User: The target is RlpA, a bacterial endolytic peptidoglycan transglycosylase, and the binder is a 79-residue minibinder.

Target sequence: MLPTPAAPSLELDIEPIAGGVASYYGRHLAGARTASGQRFNPDALTCAHRTLAFGTKVQVTNPANGESVVVTVNDRGPFHGNRVIDLSHAAAEEIGILGKGSSKVELAVLND

Starting binder: QPFSFAENKTPSDHIGVLRALVYRATPEDMRELMRNPKFVSDFIRIFEELEKSGLLEKNLTEEEIRNLREKYEAMRRLQ

In silico complex, binder last:
Amino acid sequence: MLPTPAAPSLELDIEPIAGGVASYYGRHLAGARTASGQRFNPDALTCAHRTLAFGTKVQVTNPANGESVVVTVNDRGPFHGNRVIDLSHAAAEEIGILGKGSSKVELAVLND
Amino acid sequence: QPFSFAENKTPSDHIGVLRALVYRATPEDMRELMRNPKFVSDFIRIFEELEKSGLLEKNLTEEEIRNLREKYEAMRRLQ
Repeated sequence: MLPTPAAPSLELDIEPIAGGVASYYGRHLAGARTASGQRFNPDALTCAHRTLAFGTKVQVTNPANGESVVVTVNDRGPFHGNRVIDLSHAAAEEIGILGKGSSKVELAVLND
Repeated sequence: QPFSFAENKTPSDHIGVLRALVYRATPEDMRELMRNPKFVSDFIRIFEELEKSGLLEKNLTEEEIRNLREKYEAMRRLQ
């Protein structure tokens, strides 16, 4: 079965990508260099992804509560288990996964 | 799915992954990665290629390289 691309939107181009388990950075990592060379800022809306290019904008949706946030890829990982994305502290707060360890999310890339 | 180095990526992306291993891989992360033979072989190959080309020293600090060399030597002992 071949995938059929969705019709593009002229104002917003959203491409779903594989979702899965998300976790988030501990605040103790503030100031550490990320894979992109930037320093981790727990209050910025950023993420680690295994393969997406740095600078890619990703919409992360928590299907349990319907909350979404847009994050920018600036790091690599996760390195362990079935996790697909690690969120900054601020991003995890916005979608209501702080204090839960990890949660299932849906992901989509935002193309300008 | 276990973590892997992305295929067809540039040396710059490989350097980024190595940097992320230095700063974000916990001991538990490293134990799991080292149980994956593909990860081990890719790490060894990429580390050696970057070292031979001079890109490792060009892009990483001595401290970062020392950390990665310890990982490299541990992985070589598993081969």

What is the site like?

Expert: It is mostly loops, presenting the target's aromatic Y25, F79 and H80, acidic D75 and D86, and basic R33, R50, R76 and R83. Every structure and outcome here reflects a computed view of the interface, not a laboratory measurement. Residues belong to the binder unless marked as the target's, and each variant is built on and compared with the incumbent, the best design so far.

User: L55, in helix 4, has no steady target contact. Is L55E an upgrade?

Expert: Yes, a predicted upgrade, and it becomes the incumbent. E55 makes no steady contact either, but A20 now packs against target R76 and N59 gains a backbone hydrogen bond to target R33. The benefit is probably indirect.

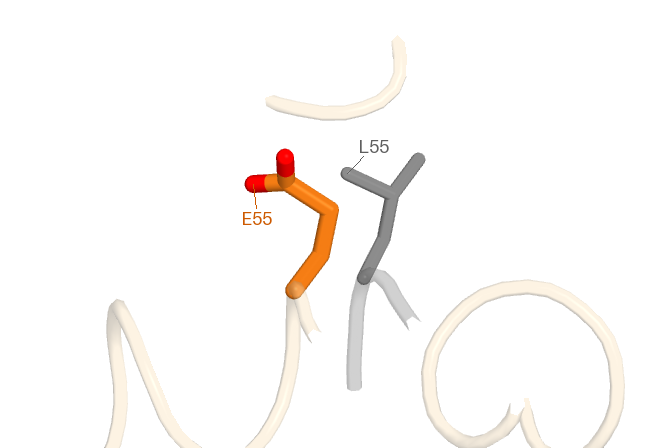
L55E, with no target residue near enough to draw; close-ups show old side chains gray, new ones orange and target residues blue. Throughout, dashed lines are the polar contacts of just the one model drawn; the text follows the consensus of the predictions, so the two can differ.

User: Loop residue P2 grazes target R50. Evaluate the effect of P2W on affinity.

Expert: No discernible effect is predicted, so proline stays. W2 also only grazes target R50. A25 gains packing against target F79 while A20 loses it, and D13 and V17 lose contact with target R76.

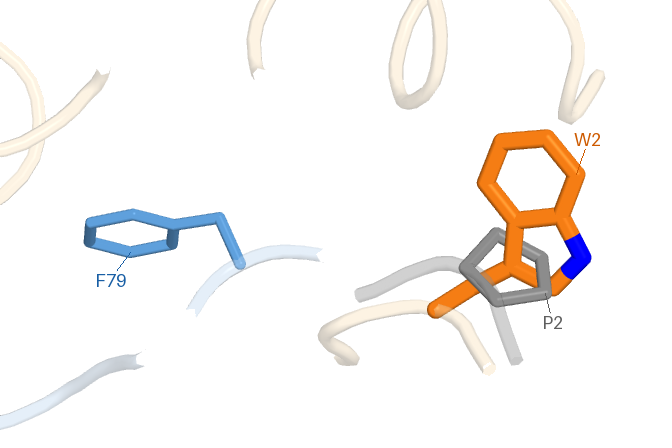
P2W, shown with target F79.

User: In the loops, N8 has no steady contact and L60 brushes target R33. Is the N8Q, L60F variant worth pursuing?

Expert: Yes, it is predicted to bind better, and both swaps carry forward. Q8 lightly touches target R50 and R76, while F60 has no lasting partner. The D13 and E64 salt bridges and the N59 hydrogen bond disappear, so the contacts don't explain the gain.

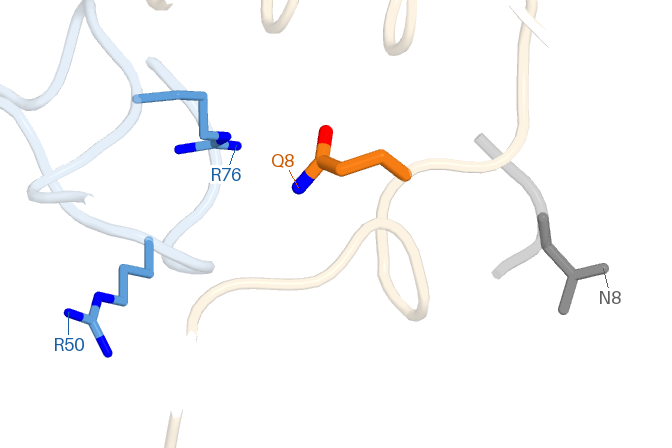
N8Q near target R50 and R76, with the old binder laid onto the new pose.

User: In helix 2, D29 packs against target F79 and H80 and salt-bridges target R83. E32 hydrogen-bonds to the target's H80 and G81 backbone. Imagine D29H with E32H: how would affinity compare?

Expert: Predicted affinity is far lower than the incumbent's. No reliable pose emerges. Mostly neutral histidines probably cannot replace carboxylates beside this basic loop, though neither swap is isolated.

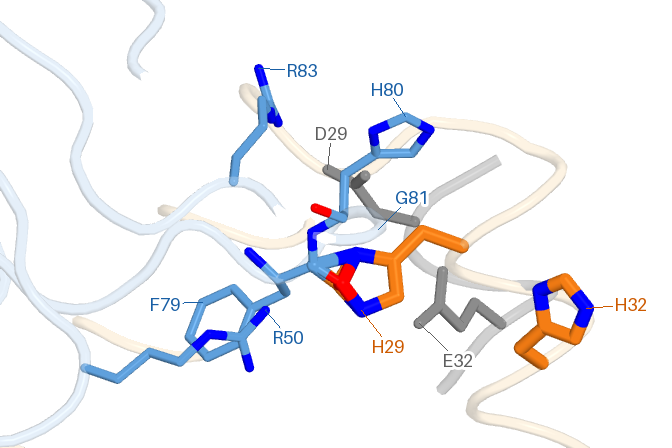
D29H and E32H with target F79, H80, G81 and R83.

User: R24, in helix 1, salt-bridges target D75 and D86, hydrogen-bonds to the target's R76 backbone and packs against target Y25 and L29. A74, in helix 5, has no steady contact. Does R24K with A74R at least match the incumbent?

Expert: No, it is predicted to fall far short. Its placement is uncertain. Lysine keeps the charge but lacks arginine's flat, branched tip, which may be needed to reach several partners at once. A74R could also contribute.

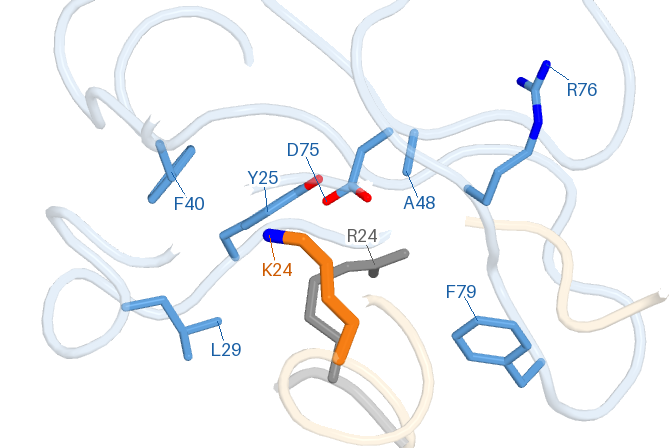
R24K, laid onto the earlier pose, with target Y25, D75 and R76.

User: H14, in helix 1, has no steady target contact. Describe the change in predicted affinity from H14L.

Expert: Predicted affinity falls sharply. L14 has no steady contact either, and A20 loses its packing against target R76. That hardly explains so large a drop; the effect may run through the binder's own structure.

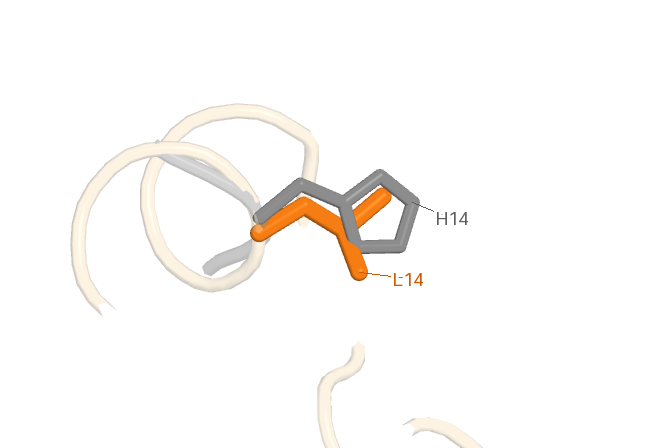
H14L, with no target residue close enough to draw.

User: Loop residue A25 brushes target F79, and E28 in helix 2 brushes target H80. Is A25M with E28Y an upgrade?

Expert: No, a large predicted downgrade. Neither new side chain settles against the target, and packing is lost between A20 and target R76 and between D29 and target F79. The added bulk may disturb the neighbors' fit.

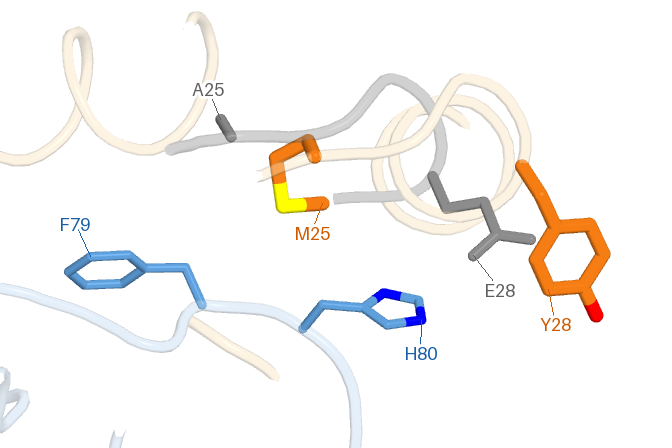
A25M and E28Y with target F79 and H80.

User: E32 rests against target H80, hydrogen-bonding to it and to the target's G81 backbone. Evaluate E32K alone.

Expert: Modelled affinity decreases greatly. No dependable pose remains. Lysine's side chain cannot accept hydrogen bonds and brings positive charge toward a basic loop, which suggests the glutamate matters in its own right.

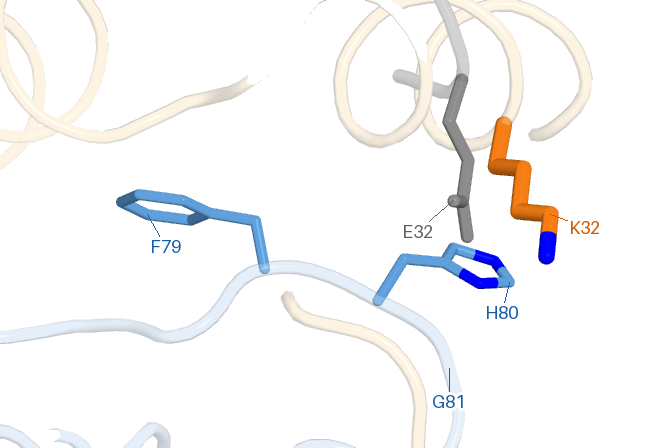
E32K with target F79, H80 and G81.

User: Q8 grazes target R50 and R76, and G16 in helix 1 grazes target A35. Is Q8F with G16D worth pursuing?

Expert: No, it is predicted to bind far worse. Yet F8 packs against target T51 and R76, D16 meets target F54, and R19 and E64 gain contacts. These additions don't explain the loss, though crowding a charge into glycine's space might.

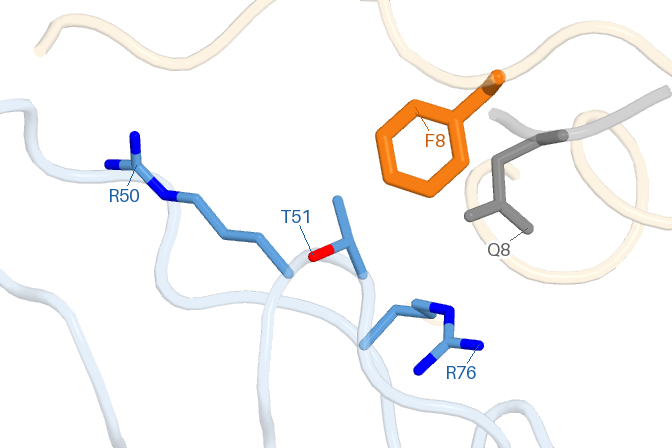
Q8F with target R50, T51 and R76.

User: G16 skims target A35, and A20, a helical turn along, packs against target R76 and F79. How would a version with G16A and A20G compare?

Expert: Its expected affinity is much lower. It cannot be placed with confidence. Adding a methyl at 16 may crowd the target, while removing one at 20 may cost packing and helix stability.

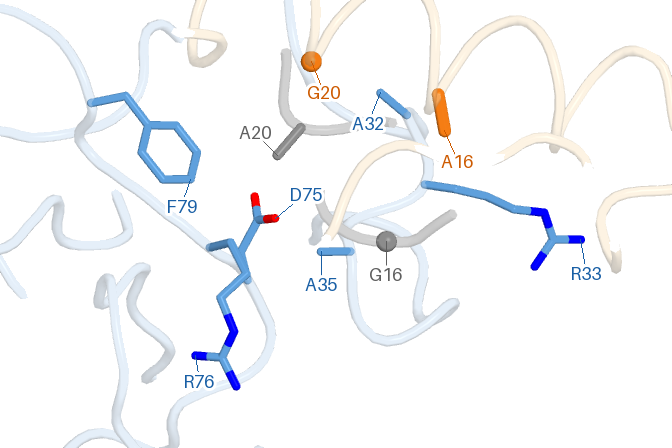
G16A and A20G with target A35, R76 and F79.

User: G16 lies by target A35, and R24 bridges target D75 and D86. I need something as good as the incumbent. Does G16I with R24I clear that bar?

Expert: No, the prediction puts it far below. There is no trustworthy pose. Isoleucine cannot form salt bridges at 24 and may be too bulky at 16.

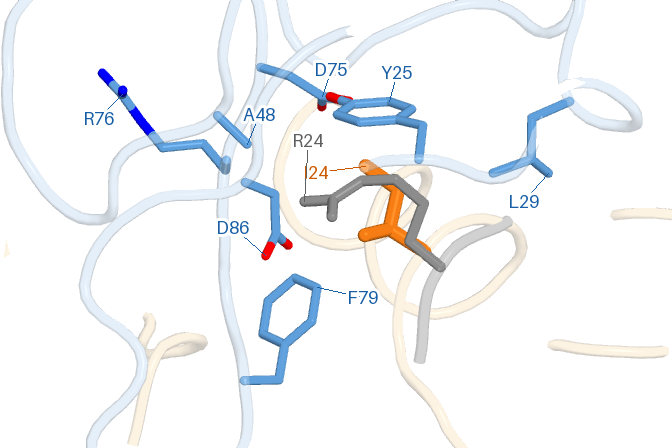
R24I, laid onto the earlier pose, with target Y25, D75 and D86.

User: E28 just reaches target H80, while D29 contacts target F79, H80 and R83. What happens to predicted affinity with E28W and D29S?

Expert: Predicted affinity falls steeply. The binder finds no clear placement. Serine lacks the charge to pair with target R83, and tryptophan may crowd the loop.

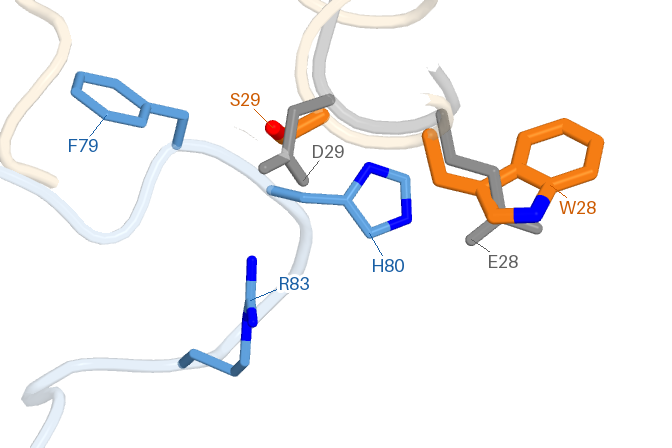
E28W and D29S, laid onto the earlier pose, with target F79, H80 and R83.

User: R24 pairs with target D75 and D86, and D29 with target R83. Is R24H with D29V an upgrade?

Expert: No, a major computed downgrade. H24 packs against target Y25 and hydrogen-bonds to target D75, and V29 packs against target F79 and H80. Much of the packing survives without the salt bridges, suggesting that charge pairing is the missing ingredient.

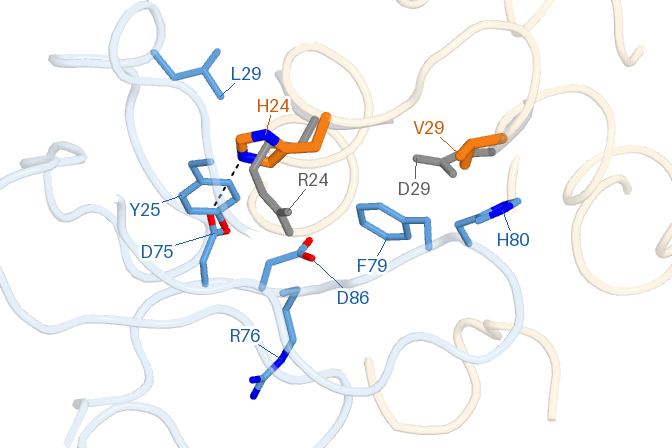
R24H and D29V with target Y25, D75, F79, H80 and D86.

User: R24 engages the target's two aspartates, and neighboring A25 brushes target F79. Evaluate R24K with A25L.

Expert: Computed affinity decreases sharply. The pose is unresolved. Both lysine variants fare badly, hinting that charge alone is insufficient at 24, although each carries a second swap.

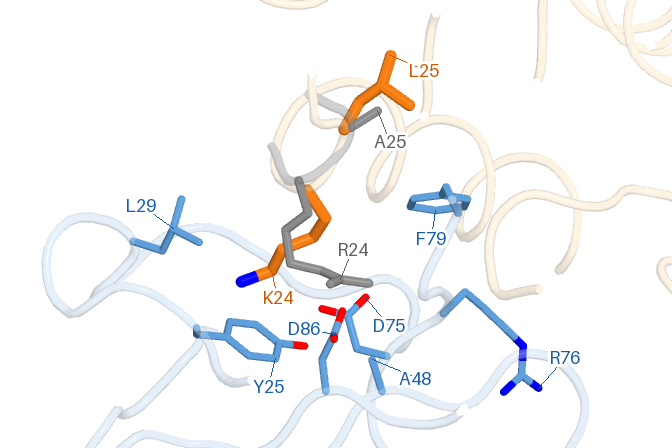
R24K and A25L, laid onto the earlier pose, with target D75, F79 and D86.

User: In helix 1, R19 packs against target R33 despite their like charges, and L21 against target F79. Is R19M with L21K worth pursuing?

Expert: No, its modelled binding is far worse. No convincing pose appears. Putting a charge against the target's F79 ring plausibly outweighs any relief from removing the repulsion at 19.

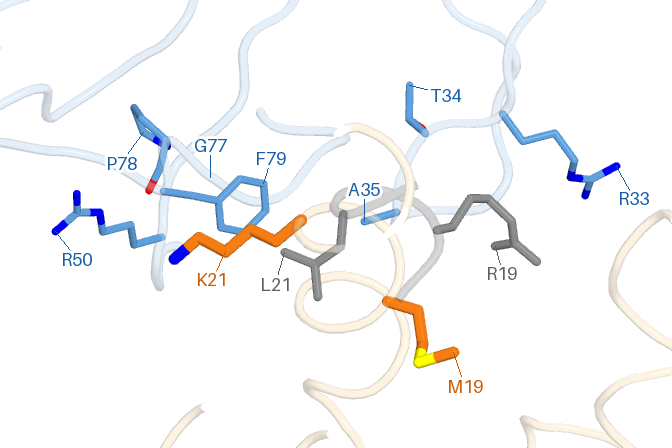
R19M and L21K with target R33 and F79.

User: P2 grazes target R50, and R19 sits against target R33. Imagine only P2D and R19V changed. How would affinity compare?

Expert: Predicted affinity is far higher, and this becomes the incumbent. V19 packs against target R33 and T34, while D2 still only grazes target R50. Y23 and N59 gain contacts with target R33, and A25 with target F79. Valine probably removes repulsion while keeping packing, though D2 may help by complementing the basic surface.

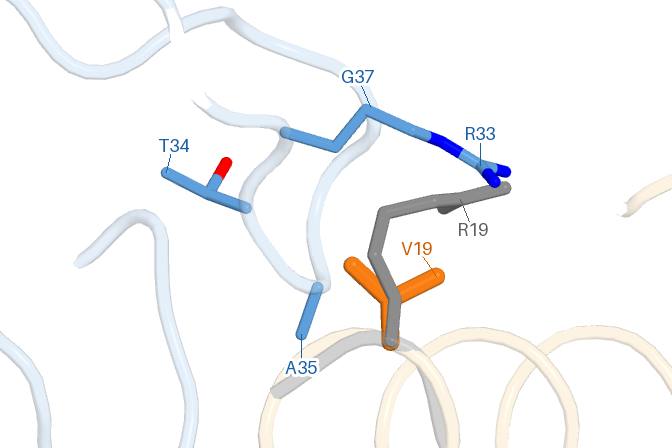
R19V with target R33, T34 and A35.

User: Q8 now hydrogen-bonds to the target's R50 backbone, and A20 packs against target R76 and F79. Does Q8D with A20Y at least equal the incumbent?

Expert: No, it is expected to fall far short. D8 has no steady contact, Y20 keeps only target F79, and the pose shifts, costing Q1, E7 and L21 their contacts. Tyrosine is probably too large for alanine's space.

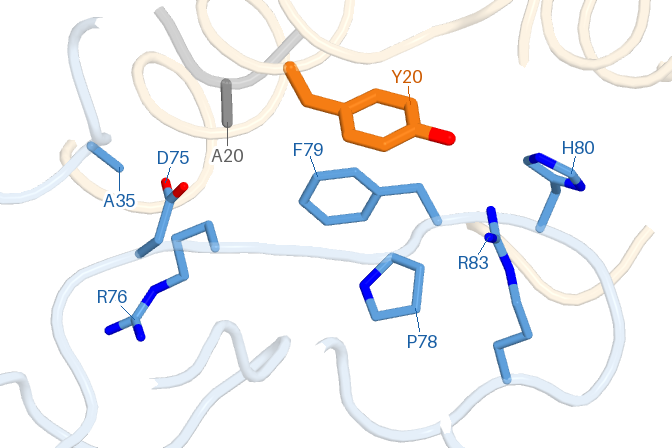
A20Y with target R76, P78 and F79.

User: Q1, in the terminal loop, makes a backbone hydrogen bond to target R50, and L33 in helix 2 packs against target F79. Describe the predicted change from Q1D with L33Y.

Expert: Predicted affinity drops heavily. D1 loses the hydrogen bond, and Y33 packs against target F79 and H80. V17 and V19 gain contacts, but A25 and D29 lose packing against target F79, and E64 against target R33. Tyrosine may displace its neighbors, or the lost bond may matter.

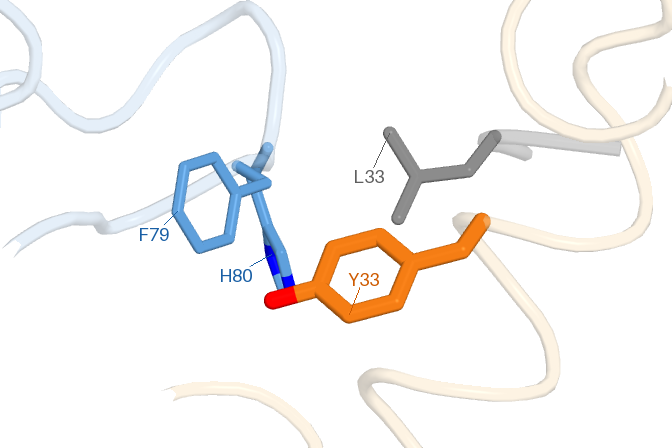
L33Y with target F79 and H80.

User: R24 still bridges target D75 and D86, and D29 target R83. Is R24D with D29S an upgrade?

Expert: No, a severe predicted downgrade. The binder has no reliable position. Aspartate would likely repel the target's acidic pair, while serine gives up the bridge to target R83.

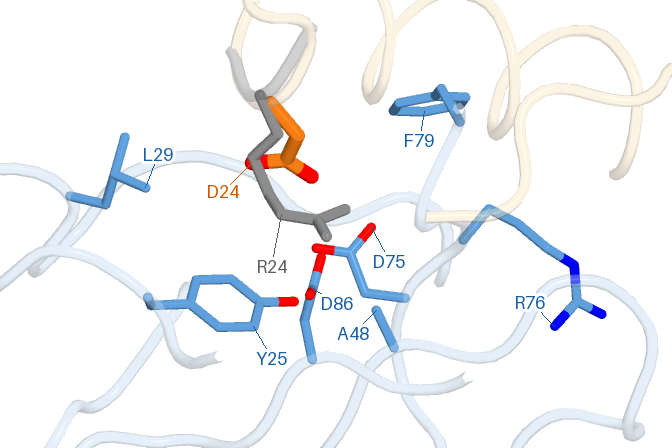
R24D, laid onto the earlier pose, with target Y25, D75 and D86.

User: Which design is best overall, and what does this target want?

Expert: The best carries P2D, N8Q, R19V, L55E and L60F, and is predicted to bind far better than the start, with a confidently modelled interface.

Final binder: QDFSFAEQKTPSDHIGVLVALVYRATPEDMRELMRNPKFVSDFIRIFEELEKSGELEKNFTEEEIRNLREKYEAMRRLQ

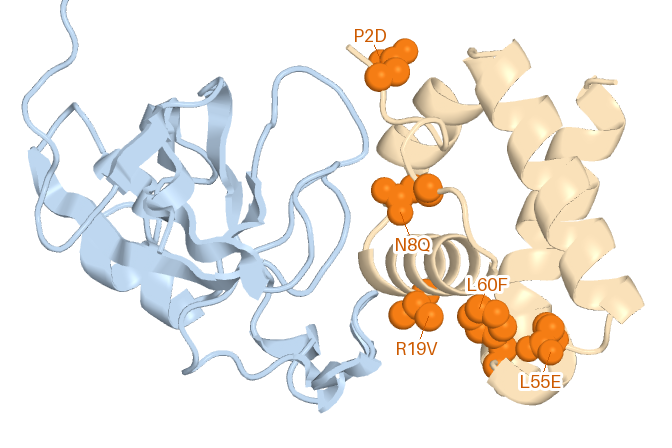
The final complex, with the target pale blue, the binder pale orange and side chains changed from the start as orange spheres.

The predictions favor arginine at 24, reaching the target's D75, D86 and R76 backbone, and acidic residues at 29 and 32, facing target R83 and H80. Around target F79 they favor snug nonpolar packing from F3, A20, L21, A25 and L33. Beside target R33 they favor a compact, uncharged residue at 19, supported by Y23, N59 and E64, while Q1 and Q8 hydrogen-bond to target R50.

They disfavor losing the salt bridges at 24 and 29, lysine at 21 or 32, changing alanine's size at 20, and added bulk at 16, 25, 28 or 33, though most of these lessons are inferred from paired swaps. They also prefer histidine at 14 and glutamate at 55 over leucine, so even positions without steady target contacts deserve care.